# Side-chain changes in an antibody Fv against a bacterial plasmid stabilization protein

Target, a bacterial plasmid stabilization system protein or one domain of it: MVIYRTDDFLHDVEKLPTEAKRLLKKQEAIFIKSWLDPRLHVKKLKGFEGVYSIRITRRYRVLFYFRAKDAVFFAVGHRKEIYKRK

Starting antibody Fv: VH: QVQLVQSGAEVRKPGASVTVSCKTSGYTGGLQDTVWVRQAPGQGLEWMGVILSGSSGAYFAQKFKGRVTLTRDTSTSTVFMELSSLRSDDTAIYYCARDIVLFTGRAVIFLIDFWGQGTLVTVSS VL: DIVMTQSPLSLPVTPGEAASISCRSSQSLLSSYVNSFLDWYLQKPGQSPQLLIYLVSNRFTGVPHRFSGSGSGTEFTLKISRVEAEDVGVYYCMQTFSEYTFGQGTKVEIK

In silico complex, binder last:
């Protein structure tokens, strides 16, 4: 499993608090080994097919989709804001 | 305006390699990748692979694994497809095309919307 | 591994007649929220392919309303209600469920 990161995702990462950046790296390491690991709290985005979220902290989420066998991370941000970005 | 402009026709002998370039312009907003499709004379369309934007990942149809290499030069907005160990049945028109990711309705979909003009590669002895 | 099978492979038509092209998938292309992952392309003589219809029935920008798509799961149909001379070419269905696979193509030509 490989994680690909869009330019928009990389810009989002720059805006994260330092602690969230650190926890993102931890969650990415877990994701590569098993994307369904319970620590990630993977969820399908309600009302969408093919978009998933993982938990970074209580407040921060990553959105991703699959391309072939690998994940494409396209957004990360605060849970109250990230789902408005259609 | 989205444009994909491909390099010119190529002639090769069996066993050689060929590289086709695809210069992209007008790629604005959204998630956009480049796919490669070929068409042998009098035959249908055959997907070869895709190179992802941003992260340089590439995926190939099983038939082409080991013979096709996809690369990108971001400074020139150009994607390259190299096909090695050429055979006479590799004679075809090779197309690059834009592959976009849409979050439409309630699904992630992938859509091939704009195509290059095609590059004829002839493999003959 | 998904095989797409079109019929007929050749379809001679008279201008003004309707035309119907079938496409079958070896596996279900069903989505939970949209119809199915099936698109249609037209390749006019001497041109690159162009997108006609995506997700079974959605016309792409600029595609005339005489083109319509239907079906679900494993069986799909493209219809042209009144064929015009500009509609000649080869029509391909393509699955987008798992990577991409084109059908063999259906050549529509004026008889």
């Amino acid at each position: 499993m490989v994680i690909y990161r869009t330019d928009d995702f990389l810009h989002d990462v720059e805006k994260l608090p330092t602690e969230a950046k650190r926890l993102l790296k931890k969650q990415e390491a877990i994701f590569i080994k098993s994307w369904l690991d319970p620590r990630l709290h993977v969820k399908k985005l309600k009302g969408f097919e093919g978009v998933y979220s993982i938990r970074i902290t209580r407040r921060y989420r990553v959105l991703f989709y699959f391309r072939a066998k690998d994940a494409v991370f396209f957004a990360v941000g605060h849970r109250k804001e990230i789902y408005k970005r259609k | 305006q989205v444009q994909l402009v491909q390099s010119g026709a190529e002639v090769r002998k069996p066993g050689a390699s060929v590289t086709v370039s695809c210069k992209t312009s007008g790629y604005t907003g959204g998630l956009q990748d480049t796919v490669w499709v070929r068409q042998a004379p009098g035959q249908g369309l055959e997907w070869m692979g895709v190179i992802l934007s941003g992260s340089s990942g590439a995926y190939f149809a099983q038939k082409f694994k080991g013979r096709v290499t996809l690369t990108r030069d971001t400074s020139t907005s150009t994607v390259f497809m190299e096909l090695s160990s050429l055979r006479s049945d590799d004679t075809a028109i090779y197309y690059c095309a834009r592959d976009i990711v849409l979050f439409t309705g309630r699904a992630v979909i992938f859509l091939i919307d704009f195509w290059g003009q095609g590059t004829l590669v002839t493999v003959s002895s | 591994d998904i095989v797409m099978t079109q019929s007929p492979l050749s379809l001679p038509v008279t201008p003004g007649e309707a035309a119907s092209i079938s496409c079958r998938s070896s596996q279900s292309l069903l989505s939970s929220y949209v119809n199915s992952f099936l698109d249609w392309y037209l390749q006019k003589p001497g041109q690159s392919p162009q997108l006609l219809i995506y997700l079974v029935s959605n016309r792409f920008t600029g595609v005339p309303h005489r083109f319509s798509g239907s079906g679900s799961g494993t069986e799909f149909t493209l219809k042209i209600s009144r064929v015009e001379a500009e509609d000649v070419g080869v029509y391909y269905c393509m699955q987008t469920f798992s990577e991409y696979t084109f059908g063999q193509g259906t050549k529509v030509e004026i008889k």

The site comprises strand residues of the target (Tyr4, Tyr65, Arg67, Asp70, Phe74) and nearby loops, including Gly47 to Val51. Antibody residues carry H: for the heavy chain or L: for the light chain and are numbered sequentially along each; target residues have no prefix. At the start, H:Asp33 and H:Asp99 form salt bridges with Arg67, while CDR-H3 covers Tyr65.

All structures and binding effects are model predictions, and experiments could show otherwise. Each round modifies the reference, the best design so far, and its changes are kept only if they improve on it.

## Round 1: H:S55N/H:F110Y/L:Y100N

This variant's affinity probably sinks below that of the reference. In the reference, H:Ser55 rests on Tyr4, H:Phe110 lies against Tyr65 and Arg67, and L:Tyr100 hydrogen-bonds to Arg67. The shorter Asn100 may fail to reach the arginine, but the variant has no reliable pose in which to check this.

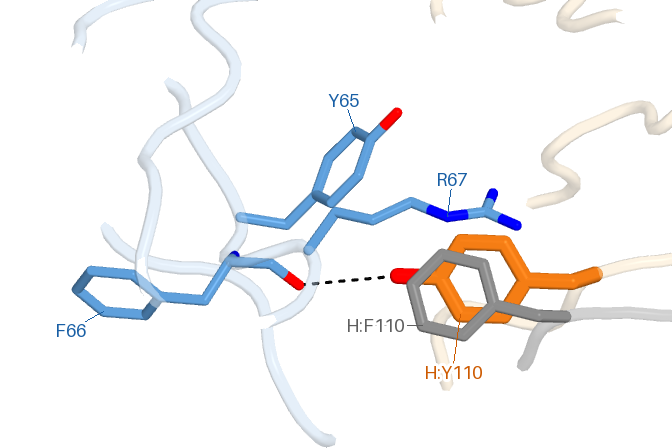
H:F110Y beside Tyr65, Phe66 and Arg67, with the old side chain gray, the new one orange and target residues blue. The close-ups each come from a single predicted structure, whose polar contacts are dashed; the text goes by what most predictions agree on, which may be fewer bonds.

## Round 2: H:Y59F/H:A107R

Predicted binding is impaired. H:Tyr59 contacts Tyr4 and Ala68 and hydrogen-bonds to Asp70; phenylalanine keeps the ring without the hydroxyl. Arginine adds bulk where H:Ala107 grazes Phe48 and Glu49. The new arrangement is uncertain, and either change could be responsible.

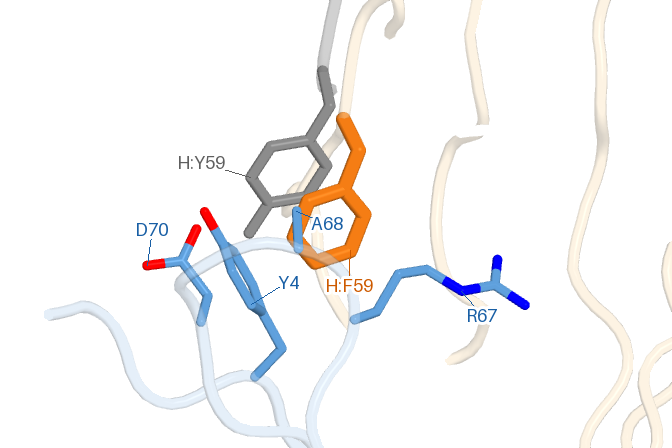
H:Y59F with Tyr4, Arg67, Ala68 and Asp70.

## Round 3: H:G54R/H:F110Y

The variant should bind less tightly than the reference, and its placement is unresolved. H:Gly54 lies at the fringe, near Arg5 and Asp7, where arginine would meet both like and opposite charges. Tyrosine at H:110 again adds a hydroxyl to a ring set against Tyr65 and Arg67, possibly crowding them.

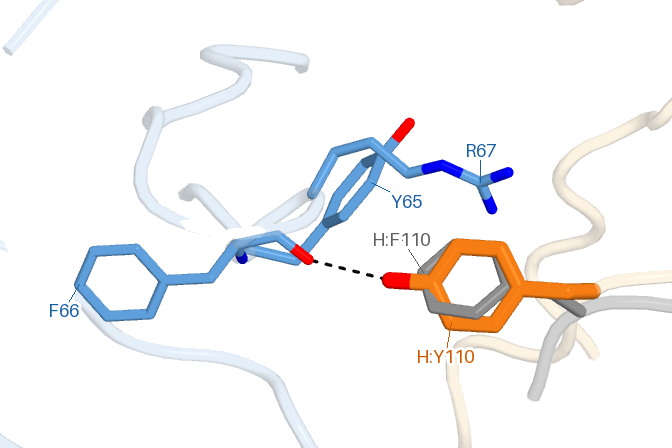
H:F110Y with Tyr65, Phe66 and Arg67.

## Round 4: H:Y59F/L:S31F

Affinity probably falls below the reference level. Both changes remove hydroxyls from residues that hydrogen-bond to target carboxylates, H:Tyr59 to Asp70 and L:Ser31 to Glu49. Nonpolar rings may be poor neighbors for these acids, although no dependable pose supports that inference.

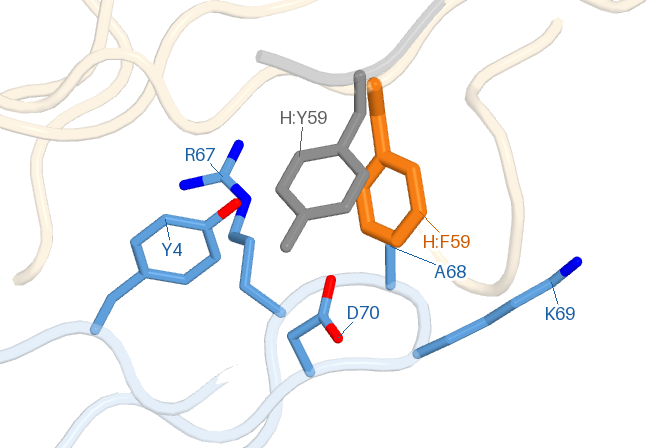
H:Y59F overlaid on the earlier design's pose, with Tyr4, Arg67, Ala68, Lys69 and Asp70.

## Round 5: H:Y59R/H:F103Y/H:R106N

Modelled binding is weaker, with no clear pose. Arginine at H:59 could pair with Asp70 but also brings positive charge near Arg67. H:Phe103 gains a hydroxyl where it meets the largely nonpolar Val51, Tyr65 and Phe74. H:Arg106, which touches Gly47 and bonds backbone to backbone with Glu49, loses length and charge.

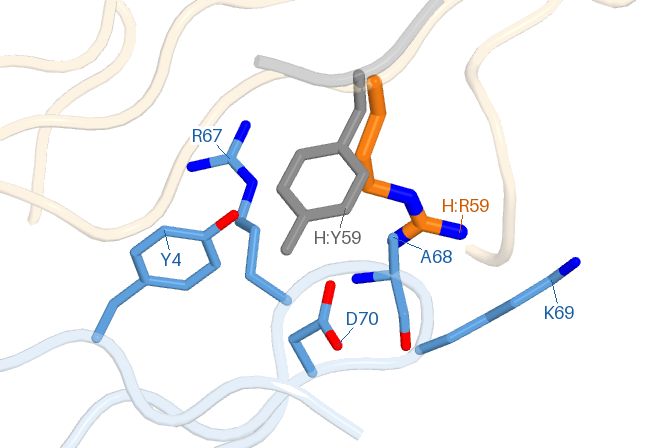
H:Y59R overlaid on the earlier design's pose, with Tyr4, Arg67, Ala68, Lys69 and Asp70.

## Round 6: H:A107H/H:F110P

This pair should loosen binding relative to the reference. Proline removes the aromatic surface facing Tyr65 and Arg67 and restricts the CDR-H3 backbone, while histidine enlarges a residue beside Phe48 and Glu49. Either could disturb the loop, whose new position is uncertain.

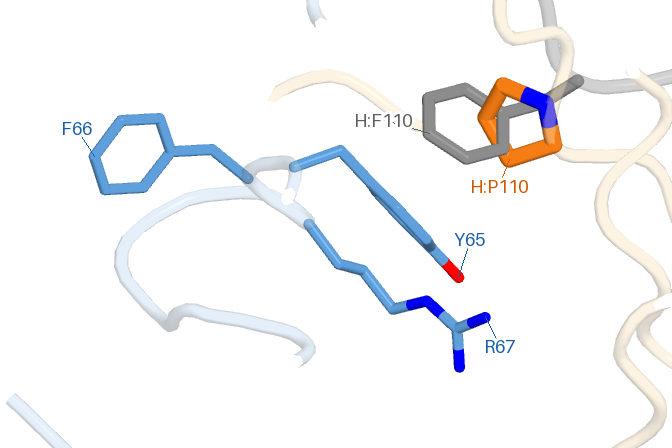
H:F110P with Tyr65, Phe66 and Arg67.

## Round 7: H:F103H/L:Y33A/L:Y100A

The variant's affinity probably drops below the reference. Histidine offers Val51, Tyr65 and Phe74 a smaller, more polar ring. The alanines remove the L:Tyr33 ring that covers Gly47 to Glu49 and the L:Tyr100 side chain that bonds to Arg67. The model cannot place this variant reliably, and the effects cannot be separated.

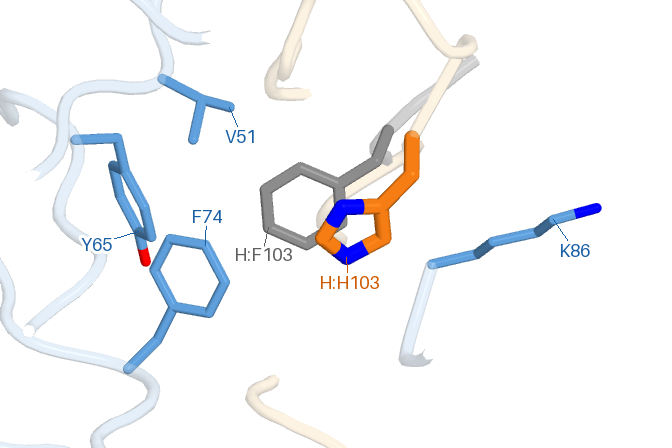
H:F103H overlaid on the earlier design's pose, with Val51, Tyr65, Phe74 and Lys86.

## Round 8: H:R106K/H:A107K

Binding is computed to suffer, and the pose is again unsettled. Lysines near Glu49 look complementary, but H:Arg106 bonds to that residue through the backbone and H:Ala107 only brushes it. Loop shape may matter more here than added positive charge.

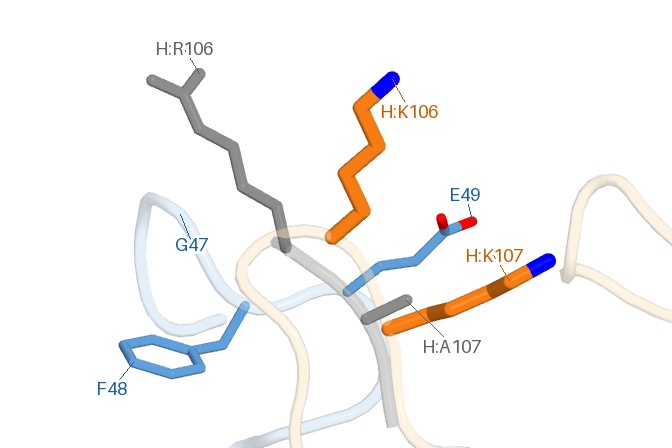
H:R106K/H:A107K with Gly47, Phe48 and Glu49.

## Round 9: H:Y59Q/L:Y33N/L:F37R

This variant should bind more tightly, and it becomes the reference. H:Gln59 only grazes Ala68, giving up the tyrosine's contacts with Tyr4 and Asp70. L:Asn33 has no stable target contact, and L:Arg37, like the phenylalanine before it, just reaches Glu49. H:Val108 also leaves Val51, and L:Ser32 loses its backbone hydrogen bond to Glu49.

These losses do not explain the gain. Attraction between L:Arg37 and Glu49 might contribute, but no change is tested alone.

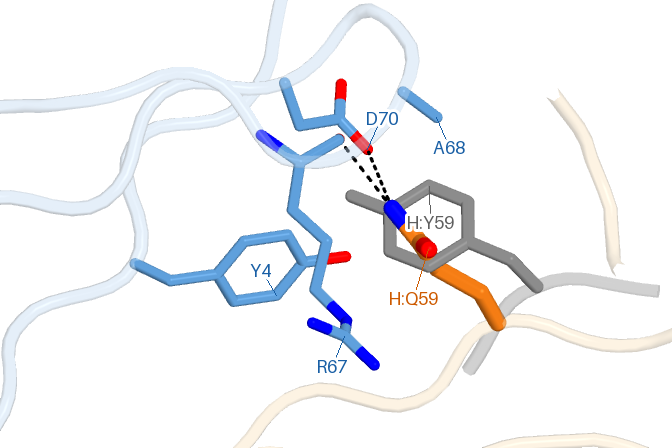
H:Y59Q with Tyr4, Arg67, Ala68 and Asp70.

## Round 10: H:L31V/H:G54D/L:V34I

Affinity probably stays level with the reference. H:Asp54 settles against Tyr4 and forms a backbone hydrogen bond to it, where glycine had no lasting contact. H:Val31 loses the leucine's marginal touch on Thr6, and L:34 stays off the target. The effects may be small or may cancel.

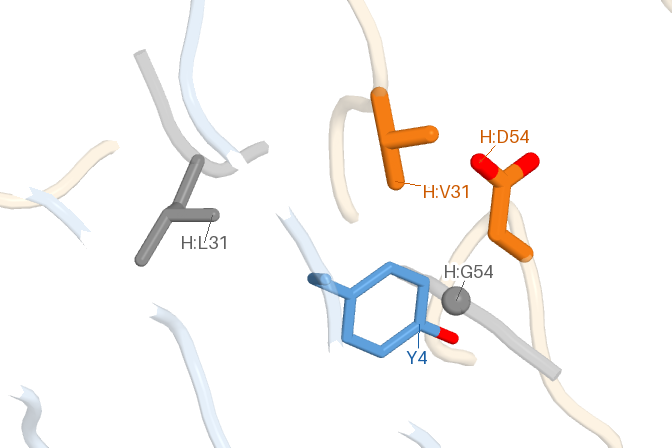
H:L31V/H:G54D near Tyr4, with the old binder overlaid on the new pose.

## Round 11: H:S56D/H:F110Y

Predicted binding is severely impaired, with no trustworthy pose. H:Ser56 has no persistent target contact, so aspartate adds charge without an evident partner. Every variant with H:F110Y has fared worse, suggesting that the hydroxyl fits poorly beside Tyr65 and Arg67, though it never appears alone.

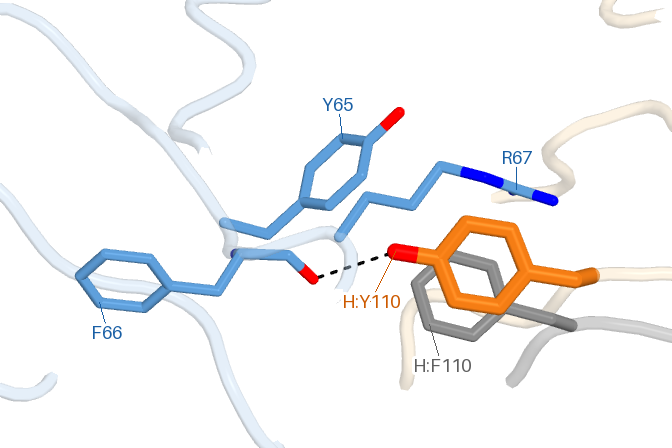
H:F110Y with Tyr65, Phe66 and Arg67.

## Round 12: H:G54Y/L:S31N

The variant should bind about as well as the reference. H:Tyr54 reaches Tyr4, Asp70 and Val72, none of which glycine holds, and hydrogen-bonds to Asp70. L:Asn31 preserves the serine's hydrogen bond to Glu49 and fits more closely against it. As in round 10, new contacts at H:54 come with no net predicted benefit.

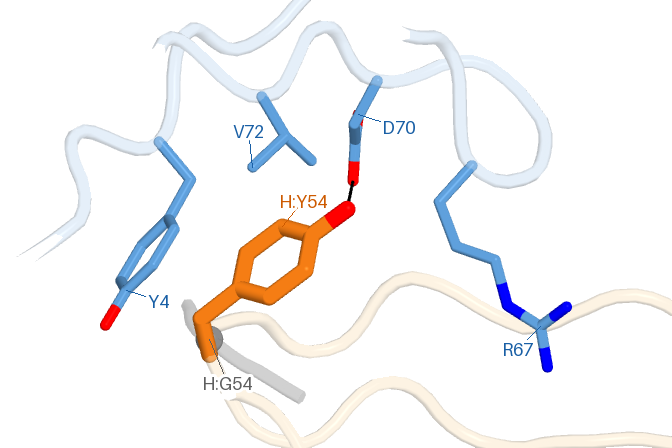
H:G54Y with Tyr4, Arg67, Asp70 and Val72, the old binder overlaid on the new pose.

## Round 13: H:A107G

Affinity probably rises, and this variant becomes the reference. Glycine skims Glu49 just as alanine does, but contacts shift elsewhere. H:Ala58 gains a backbone hydrogen bond to Tyr4, and H:Gln59 closes on Tyr4 and Arg67. H:Arg106 releases Gly47 and the Glu49 backbone, and L:Ser31 loses its bond to Glu49.

Glycine's small size and flexibility may let CDR-H3 adjust and the Fv reseat. This would fit the poorer variants carrying arginine, histidine or lysine here.

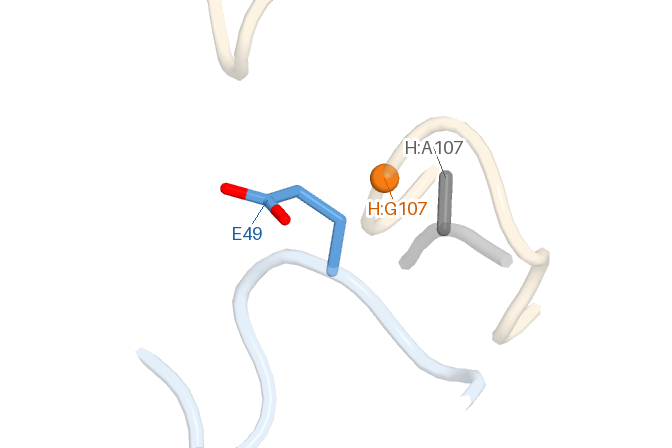
H:A107G beside Glu49.

## Round 14: H:Q59E

Modelled binding is much weaker. In the current reference, H:Gln59 lies against Tyr4 and Arg67 and hydrogen-bonds to Asp70 and the Arg67 backbone. Glutamate retains only a glancing contact with Ala68. The H:Ala58 bond to Tyr4, the H:Phe103 contact with Phe48 and the H:Thr104 backbone bond to Glu49 also disappear.

The two side chains are nearly the same shape, so the likely cause is chemical: glutamate lacks the amide's hydrogen-bond donor and would repel Asp70.

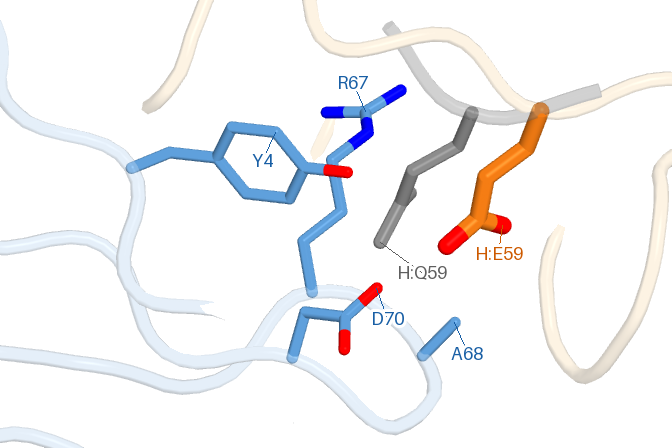
H:Q59E with Tyr4, Arg67, Ala68 and Asp70.

## Round 15: H:S53L/H:G57A

This variant should bind far less tightly than the reference. H:Ser53 borders Arg5, Thr6 and Asp7, whereas leucine only brushes Thr6. H:Ala57 presses on Tyr4, which glycine hardly reaches, but H:Ala58 and H:Gln59 lose their hold on that residue. The H:Thr104 bond to Glu49 also breaks. Added bulk may displace CDR-H2 from its seat.

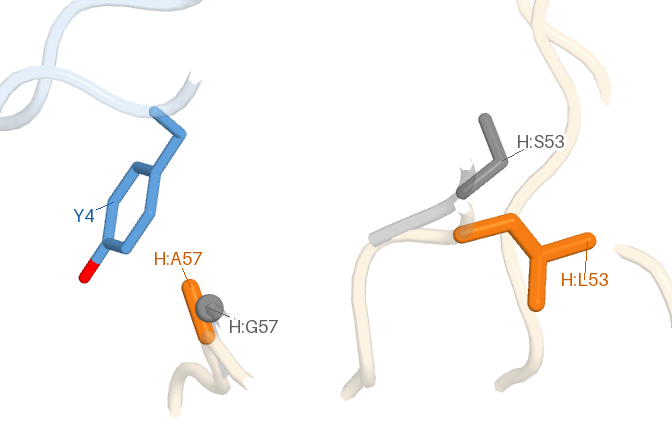
H:S53L/H:G57A near Tyr4.

## Round 16: H:S55A/H:G105S

Affinity probably exceeds that of the reference, and both changes are kept. At H:55, faint contacts with Tyr4 and Arg5 become equally faint ones with Arg5, Asp7 and Leu10. H:Ser105 skirts Gly47 to Glu49 as glycine does. The contacts do not account for the gain, which may reflect loop conformation.

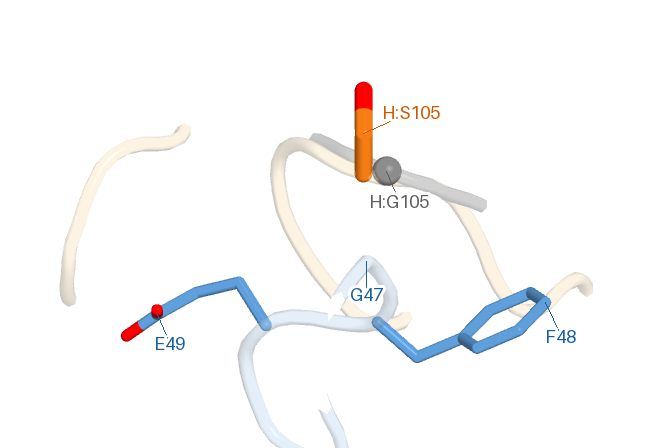
H:G105S with Gly47, Phe48 and Glu49.

## Round 17: H:V108L

Computed binding is impaired. Leucine keeps the valine's contacts with Gly50 and Tyr65 and gains a backbone hydrogen bond with Glu49, while H:Thr104 loses its own. The longer side chain may shift CDR-H3 into a less favorable alignment with the target loop.

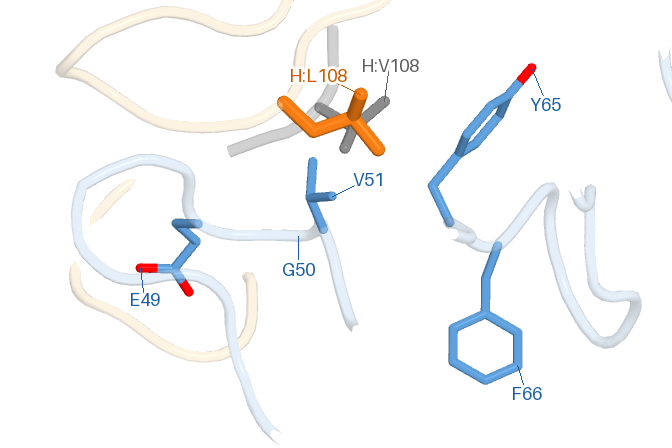
H:V108L with Glu49, Gly50, Val51, Tyr65 and Phe66.

## Round 18: H:S53L/H:V108L/L:F97L

The variant should bind more weakly than the reference. H:Leu108 again takes the Glu49 backbone bond from H:Thr104. H:Leu53 loses the serine's light contacts with Arg5 to Asp7, and L:97 stays barely within reach of Ala68. Given round 17, H:V108L may be enough to explain the decline.

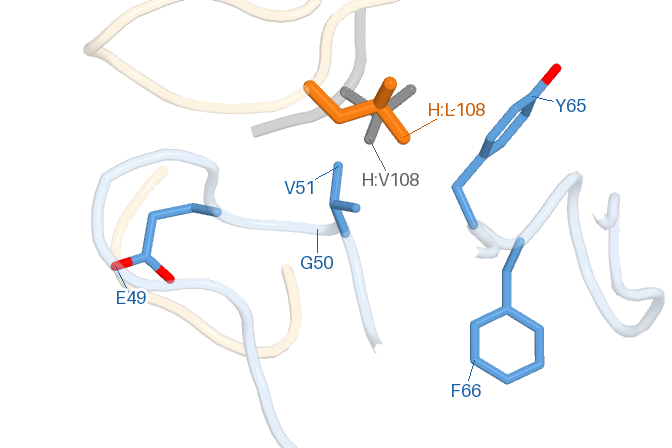
H:V108L with Glu49, Gly50, Val51, Tyr65 and Phe66.

## Final design and interface requirements

The best design comes from round 16 and carries H:S55A/H:Y59Q/H:G105S/H:A107G/L:Y33N/L:F37R. It is predicted to bind far better than the starting Fv, with moderate confidence in the interface.

Final sequence: VH: QVQLVQSGAEVRKPGASVTVSCKTSGYTGGLQDTVWVRQAPGQGLEWMGVILSGASGAQFAQKFKGRVTLTRDTSTSTVFMELSSLRSDDTAIYYCARDIVLFTSRGVIFLIDFWGQGTLVTVSS VL: DIVMTQSPLSLPVTPGEAASISCRSSQSLLSSNVNSRLDWYLQKPGQSPQLLIYLVSNRFTGVPHRFSGSGSGTEFTLKISRVEAEDVGVYYCMQTFSEYTFGQGTKVEIK

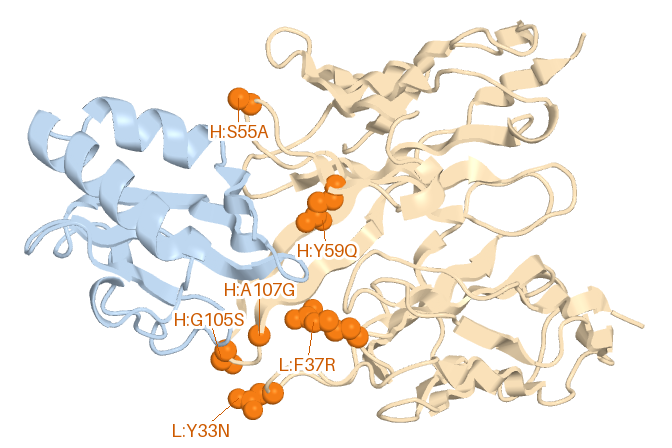
The final complex, with the target pale blue, the binder pale orange and side chains that differ from the start as orange spheres.

The predictions favor keeping Arg67 enclosed by the acids H:Asp33 and H:Asp99, the hydroxyl of L:Tyr100 and the nonpolar H:Val50, H:Leu52 and H:Phe110. Tyr65 takes hydrophobic partners: H:Leu31, H:Val101, H:Phe103, H:Val108 and H:Phe110, with H:Phe103 also covering Phe48, Val51 and Phe74. Support for these residues comes mostly from the modelled structure and from combined changes.

Single changes give firmer guidance, favoring neutral glutamine over glutamate at H:59, glycine over alanine at H:107 and valine over leucine at H:108. With these residues, H:Gln59 bonds to Asp70, while backbone hydrogen bonds join H:Ala58 to Tyr4 and H:Thr104 to Glu49. L:Ser32 and L:Asn33 provide small polar neighbors for Glu49.

The predictions argue against negative charge at H:59 and, less directly, against bulk at H:53 or H:107 and replacement of either phenylalanine at H:103 and H:110. Added contacts alone are a poor guide here: the favored designs use compact loop residues that appear to let CDR-H2 and CDR-H3 seat together.